# Side-chain replacements in a minibinder against a winged helix-turn-helix regulator

The target is a winged helix-turn-helix transcriptional regulator from Bacillota, or possibly one domain of that protein.

Target sequence: MSGDEAGVNNGDDIRDDSDTDIEANSKKILNAISAEPKATQKRLAEATGLSTRTISREIKNLRDSGIICRIGSDRSGFWKINNCKG

The starting design was a 91-residue minibinder: PSREAIENTLVGNIMLFGYMMRRRGAKSEKGIKYLLRRLVNNVLDSVRLMEAYMSLSELRNFLIRELRKRFSERVVRLFKEAWEEVVRERQ

Predicted structure:
């Protein structure tokens, strides 16, 4: 019976996974937009604790994927989540 | 926040799951369920506001309905498994 094994196998490695970081940042941004649909990108950085560069990058990704859109100007517009066809 | 705003945020999280699934090329049940567990955790991390407007049962049912609109019944089944696992782990 050479195949008997009784060990606990811990296969979880901590890795730098950029997709995981992107998902976490995007979640924070979606929550902040839900609370403040009129927020500027500067306000989103303040609300999430993310740098303005991170906000700019993540907003671009969310827009490009159709998850959010900005209706109107950055100063006087608002964010929509979902239904961004148009 | 209104009930509508909460629902839009939930749909946003579902769309984020779909985006991550496509980006990672997740096709196996294990890979898809991993991403669904992250969806459940993301939604439940926001639950303080949602508890004023939705029970956990209502939240689960809403997410199932919205997932079914966008994905296969296989994804819905895997979501149900991920939901049970994550909810249990948070107890």

The site followed a target helix from the acidic Asp19 and Glu23, past Ser26, Lys27 and Leu30, to Ser34, and took in nearby Ile67, Ile81 and Asn82. The binder faced it with its first two helices. None of these binders was made or assayed, and all structures and effects on binding are computed predictions. Each trial was compared with the parent, the best design up to that point.

## Trial 1. p.Asn8Asp

With p.Asn8Asp, in the binder's first helix, the design scored level with the parent. Asn8 had only grazed the target's Ile81, whereas aspartate rested against it. A carboxylate has little to gain from a hydrocarbon neighbor, which may explain the indifference. The parent was kept.

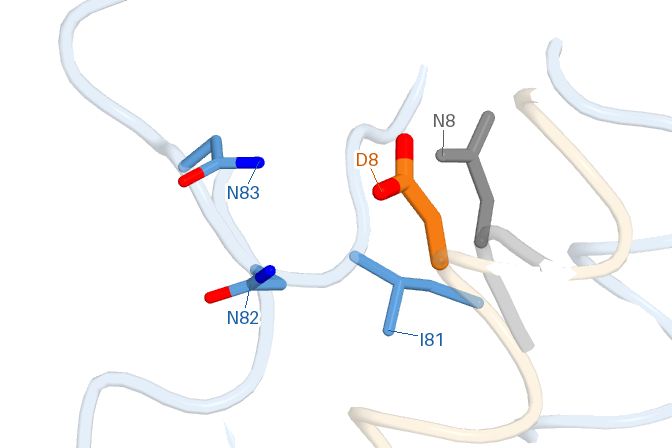
The p.Asn8Asp replacement near target Ile81, Asn82 and Asn83, with the old side chain gray, the new one orange and target residues blue. The close-ups each come from a single predicted structure, whose polar contacts are dashed; a bond that most other predictions lack is treated as absent in the text.

## Trial 2. p.Thr9Ala

The first-helix replacement p.Thr9Ala scored below the parent and was dropped. Thr9 had lain against the target's Ser34 and hydrogen-bonded to it; with alanine, no reliable binding mode emerged. Losing both the hydroxyl and some bulk probably removed an anchor.

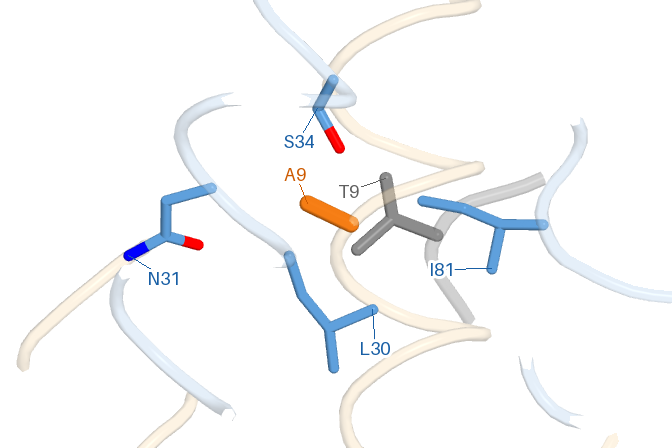
The p.Thr9Ala replacement with target Leu30, Asn31, Ser34 and Ile81.

## Trial 3. p.Lys30Arg

In the second helix, p.Lys30Arg left the score about where it was. Lysine had no persistent partner, while the longer arginine reached the target's Asn10. This peripheral touch apparently added little, and the parent stood.

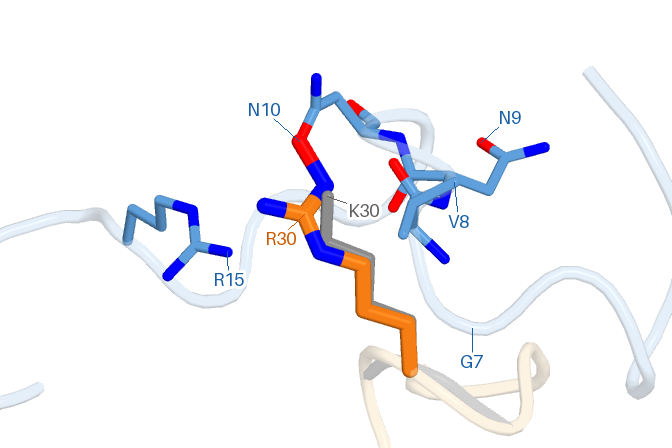
The p.Lys30Arg replacement near target Val8, Asn9, Asn10 and Arg15, with the old binder superimposed on the new pose.

## Trial 4. p.Asn8Arg

The p.Asn8Arg variant scored on a par with the parent. Where asparagine had skimmed the target's Ile81, arginine lay against target Ser34 and Pro37 and formed hydrogen bonds with Ser34 involving each residue's backbone. Binder Thr9 also gained a backbone hydrogen bond to target Ser34, and binder Arg70 bonded to target Asn82. Exposed hydrogen bonds often just replace bonds to water, perhaps the case here. Asn8 stayed.

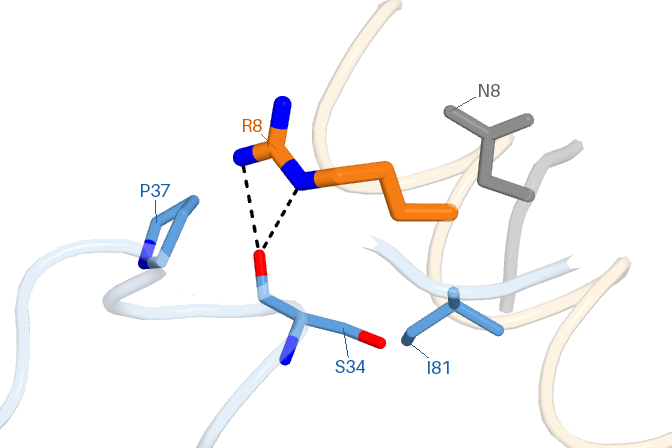
The p.Asn8Arg replacement with target Ser34, Pro37 and Ile81.

## Trial 5. p.Leu16Ala and p.Asp45Glu

Together, p.Leu16Ala and p.Asp45Glu scored far below the parent. Leu16, in the first helix, had rested on the target's Ser26, and Asp45, in the second, had formed a salt bridge with the target's Lys27. The variant could not be placed with confidence. Alanine may have left a cavity, or the longer glutamate may have misplaced its charge; the two effects could not be separated. Both replacements were discarded.

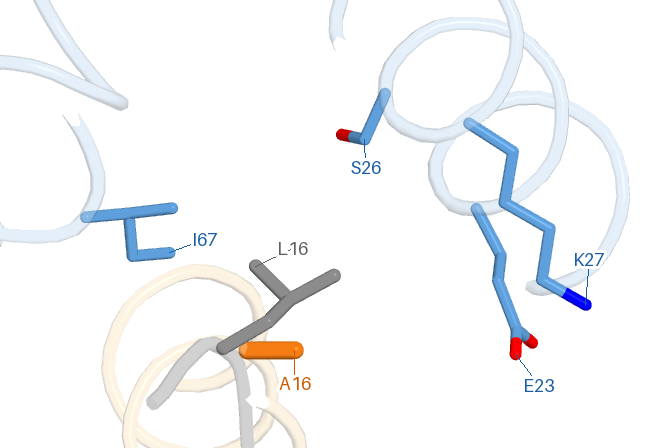
The p.Leu16Ala replacement with target Glu23, Ser26, Lys27 and Ile67.

## Trial 6. p.Gly12Ser

The replacement p.Gly12Ser was expected to hurt binding and was not retained. Gly12, in the first helix, had lightly touched the target's Leu30, Ile67 and Ile81, and serine gave no dependable pose. Glycine probably let the helix approach this nonpolar patch closely, leaving little room for a hydroxymethyl group.

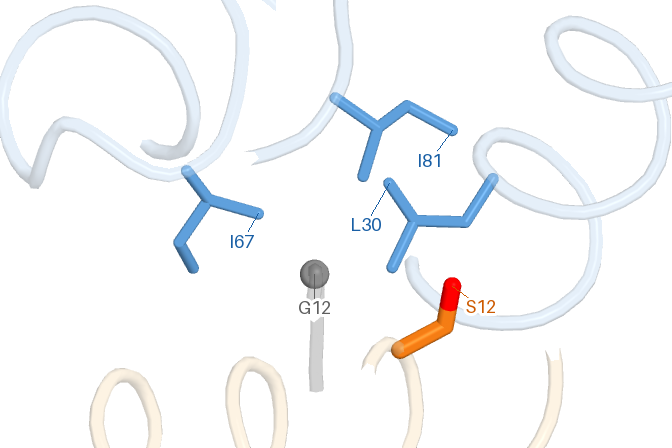
The p.Gly12Ser replacement with target Leu30, Ile67 and Ile81.

## Trial 7. p.Leu10Phe and p.Lys30Arg

Combining p.Leu10Phe in the first helix with p.Lys30Arg in the second gave a design that scored above the parent. Neither position held a lasting target contact before or after, so the contacts did not explain the gain. Arg30 alone had been neutral, which pointed to Phe10 or the combination, conceivably through the binder's own packing. The double variant became the parent.

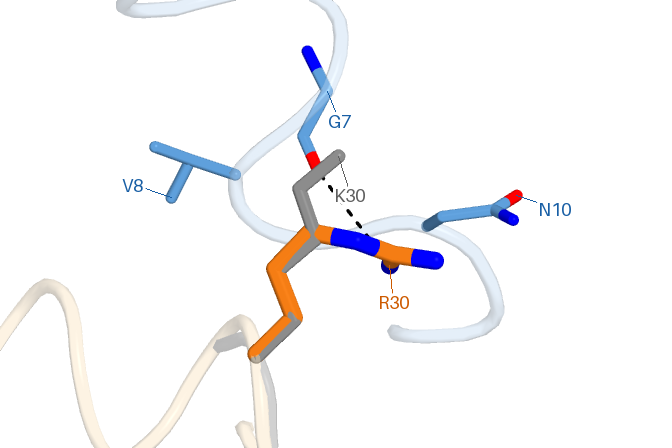
The p.Lys30Arg replacement near target Gly7, Val8 and Asn10, with the old binder superimposed on the new pose.

## Trial 8. p.Met20Asn

With p.Met20Asn, the score fell below the parent's. Methionine, in the first helix, had spanned the target's Asp19 and Glu23, but asparagine reached only Glu23. Even acidic residues offer methylene groups to pack against, and the long, flexible methionine seemed to cover them better. Met20 was retained.

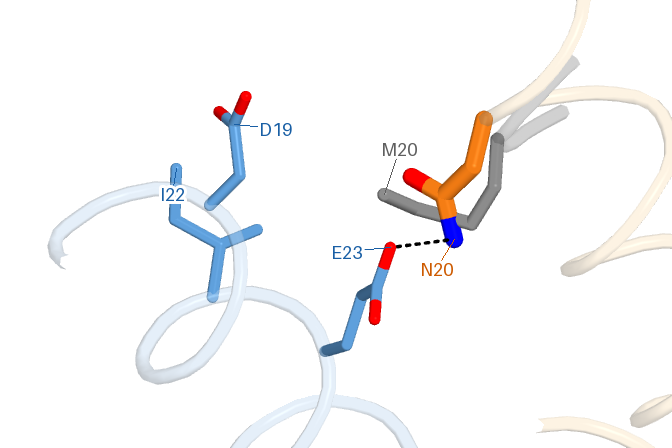
The p.Met20Asn replacement with target Asp19, Ile22 and Glu23.

## Trial 9. p.Arg38Asn

The second-helix replacement p.Arg38Asn was expected to help binding. Arginine had formed a salt bridge with the target's Glu23; asparagine stayed against that residue and hydrogen-bonded to it instead. A compact amide has less flexibility to lose on binding and no charge to desolvate, which may have outweighed the lost ion pair. Asn38 was carried forward.

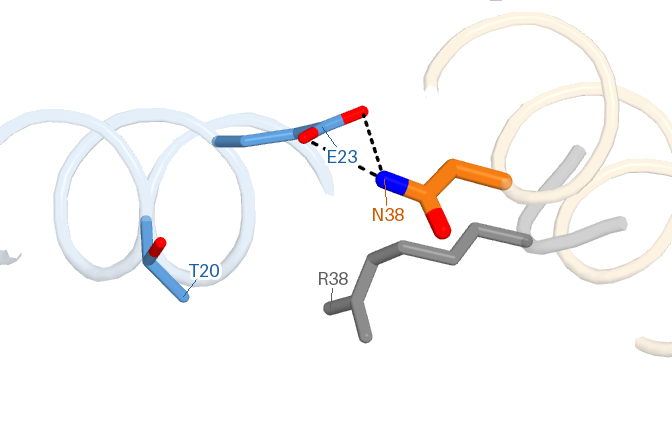
The p.Arg38Asn replacement with target Thr20 and Glu23.

## Trial 10. p.Asn13Phe

The design carrying p.Asn13Phe scored far above the parent. Asn13, in the first helix, had scarcely reached the target's Leu30, whereas phenylalanine lay against both Leu30 and Lys27 of the target. Leucine and the aliphatic stem of lysine suit an aromatic ring, so burial of nonpolar surface was the likely source of the gain. This design became the parent.

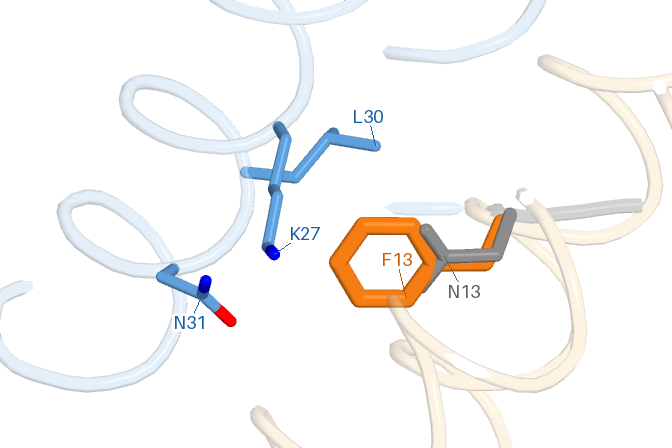
The p.Asn13Phe replacement with target Lys27, Leu30 and Asn31.

## Trial 11. p.Val11Trp and p.Asn38Leu

The pair p.Val11Trp and p.Asn38Leu scored below the parent and was set aside. In the first helix, tryptophan kept valine's contact with the target's Asn82 and added target Ile67. Leu38 still touched the target's Glu23 but could not hydrogen-bond to it, although binder Asn42 now did. Binder Asn8 lost a hydrogen bond to target Asn83, and binder Arg23 lost its packing against target Asp19. The bulky indole may have shifted the helix, or leucine may have suited the carboxylate poorly; neither was tested alone.

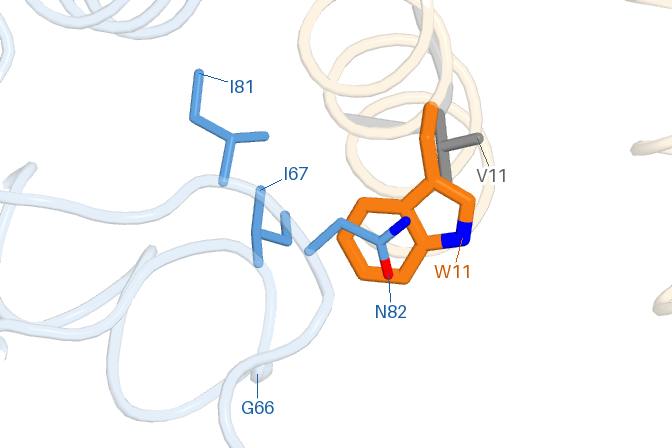
The p.Val11Trp replacement with target Gly66, Ile67, Ile81 and Asn82.

## Trial 12. p.Ser28Asn and p.Gly31Ala

Introducing p.Ser28Asn and p.Gly31Ala made no appreciable difference to the score. Ser28, in the loop between the binder's first two helices, had hydrogen-bonded to the target's Asp12 through backbone and side chain, and Gly31, in the second helix, had brushed the same residue. Neither new residue kept a stable contact, suggesting that these loop interactions contributed little. The parent remained.

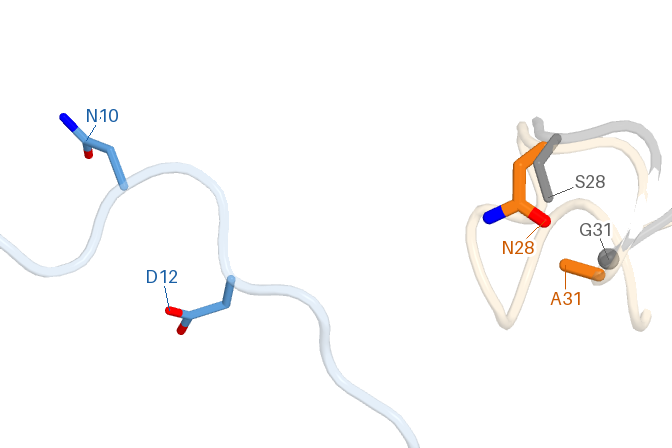
The p.Ser28Asn and p.Gly31Ala replacements with target Asn10 and Asp12.

## Trial 13. p.Gly31Lys

The p.Gly31Lys variant scored much like the parent and was not adopted. Lysine, like glycine, only skimmed the target's Asp12. Placing a positive charge near an acidic loop did not produce a salt bridge.

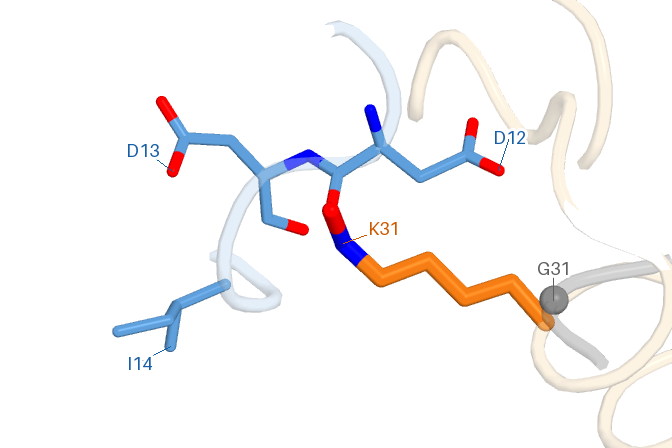
The p.Gly31Lys replacement with target Asp12, Asp13 and Ile14.

## Trial 14. p.Asn8Asp

On the current parent, p.Asn8Asp was expected neither to help nor to hurt. By now Asn8 rested on the target's Asn82 and hydrogen-bonded to target Asn82 and Asn83. Aspartate, similar in shape and also able to accept hydrogen bonds, preserved all of this. Asn8 was kept.

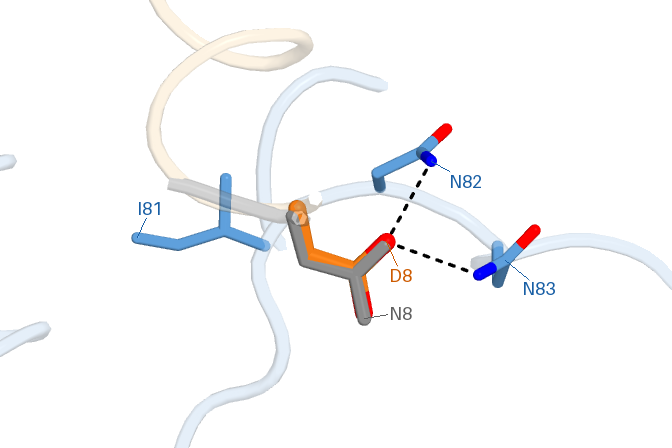
The p.Asn8Asp replacement with target Ile81, Asn82 and Asn83.

## Trial 15. p.Gly12Asp

The replacement p.Gly12Asp scored far below the parent and was rejected. Glycine's light contacts with the target's Leu30, Ile67 and Ile81 gave way to a complex with no trustworthy arrangement. As with serine, crowding was a plausible cause, probably compounded by forcing a charge against nonpolar side chains.

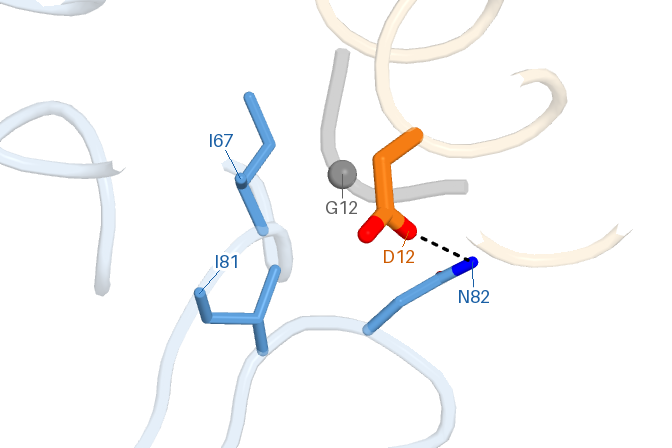
The p.Gly12Asp replacement with target Ile67, Ile81 and Asn82.

## Trial 16. p.Leu49Phe

With p.Leu49Phe, in the second helix, the score was essentially unchanged. Leucine had leaned on the target's Asn31, while phenylalanine found no consistent partner. The original contact thus appeared dispensable, and the parent was retained.

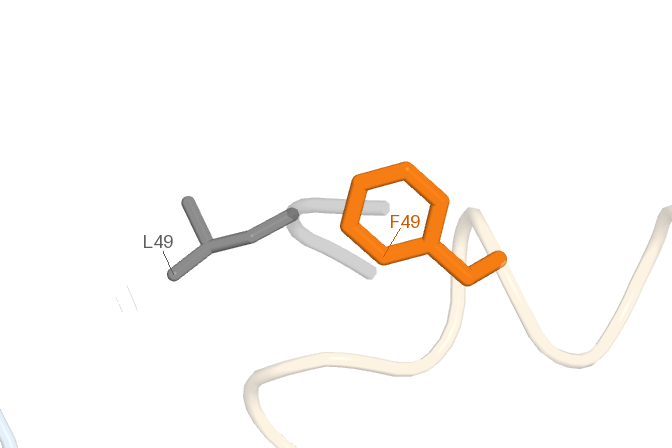
The p.Leu49Phe replacement, with the old binder superimposed on the new pose and no target residue near enough to draw.

## Trial 17. p.Arg23Lys and p.Ala26Gln

The combination of p.Arg23Lys and p.Ala26Gln scored about even with the parent. In the first helix, lysine reproduced arginine's salt bridge to the target's Asp19 and its packing against target Asp19 and Ile22. In the loop, glutamine lost alanine's faint contact with target Asp12. Either long, basic side chain seemed adequate at binder position 23. Neither replacement was carried forward.

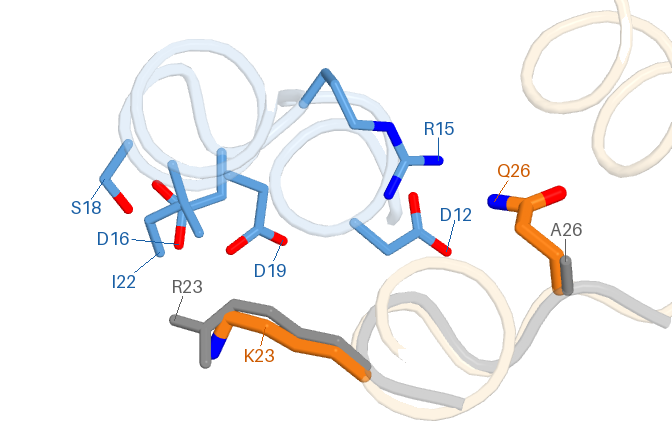
The p.Arg23Lys and p.Ala26Gln replacements with target Asp12, Asp19 and Ile22.

## Trial 18. p.Lys27Gln

In the binder's loop, p.Lys27Gln had no evident effect on the score. The binder's Lys27 had made a backbone hydrogen bond to the target's Asp12, and the glutamine variant kept no regular contact there. Once again, this edge of the site appeared to matter little, and the parent stood.

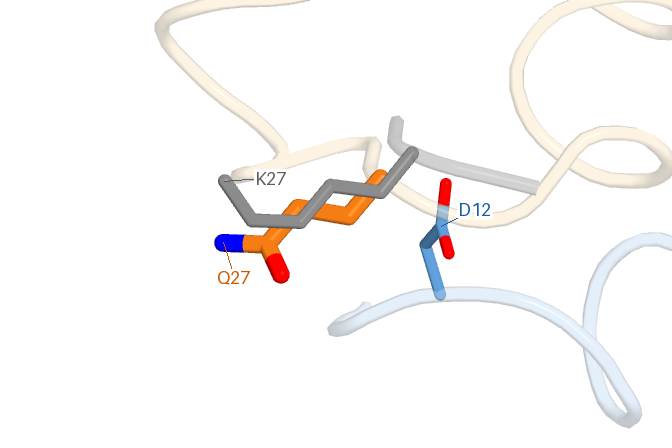
The p.Lys27Gln replacement with target Asp12.

## Trial 19. p.Leu16Tyr and p.Arg23Tyr

Together, p.Leu16Tyr and p.Arg23Tyr were expected to hurt binding severely. Leu16 had fitted against the target's Ser26 and Leu30, while Arg23 had touched target Ile22 and paired with target Asp19. With both tyrosines, no credible pose was found. A ring at position 16 may have been too large, and tyrosine at 23 could not form the salt bridge, but their shares of the loss were unknown. Both were discarded.

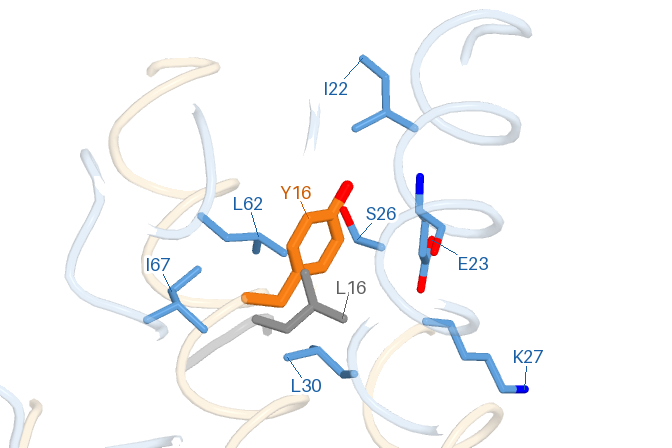
The p.Leu16Tyr replacement with target Ile22, Glu23, Ser26, Lys27, Leu30 and Ile67.

## The final design

The best design was the one from trial 10, carrying p.Leu10Phe, p.Asn13Phe, p.Lys30Arg and p.Arg38Asn. It scored far above the starting design, and its interface was predicted with confidence.

Final sequence: PSREAIENTFVGFIMLFGYMMRRRGAKSERGIKYLLRNLVNNVLDSVRLMEAYMSLSELRNFLIRELRKRFSERVVRLFKEAWEEVVRERQ

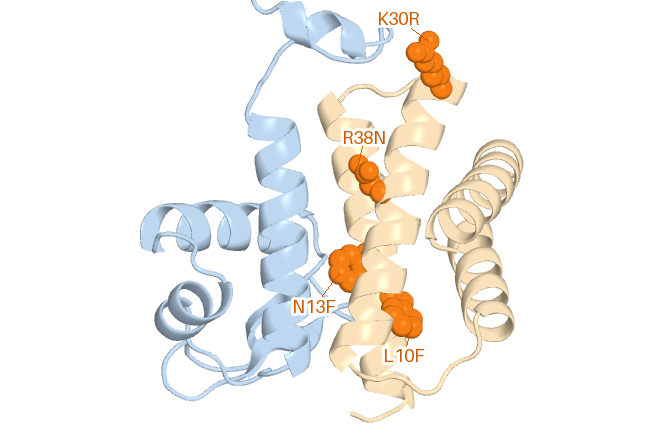
The whole final complex, with the target pale blue, the binder pale orange and side chains that differ from the start as orange spheres.

## What the target wants from a binder

The predictions favored a close nonpolar fit around the target's Leu30. This meant phenylalanine at binder position 13, against target Lys27 and Leu30, and glycine at 12, facing target Leu30, Ile67 and Ile81. Leu16 also seemed worth preserving, although it was only replaced in pairs.

Around that center, they favored binder Thr9 bonded to target Ser34, Met20 across target Asp19 and Glu23, and asparagine over arginine at 38, bonded to target Glu23. Arginine or lysine at binder position 23 paired with target Asp19, and binder Asp45 paired with target Lys27, though neither salt bridge was tested in isolation. Binder Phe10 and Arg30 helped jointly without a visible contact. Position 8, position 49 and the binder residues near target Asp12 tolerated the replacements tried.

The predictions argued against serine or aspartate at binder position 12, alanine at 9 and asparagine at 20. They also disfavored the binder pairs Ala16 with Glu45, Trp11 with Leu38, and Tyr16 with Tyr23.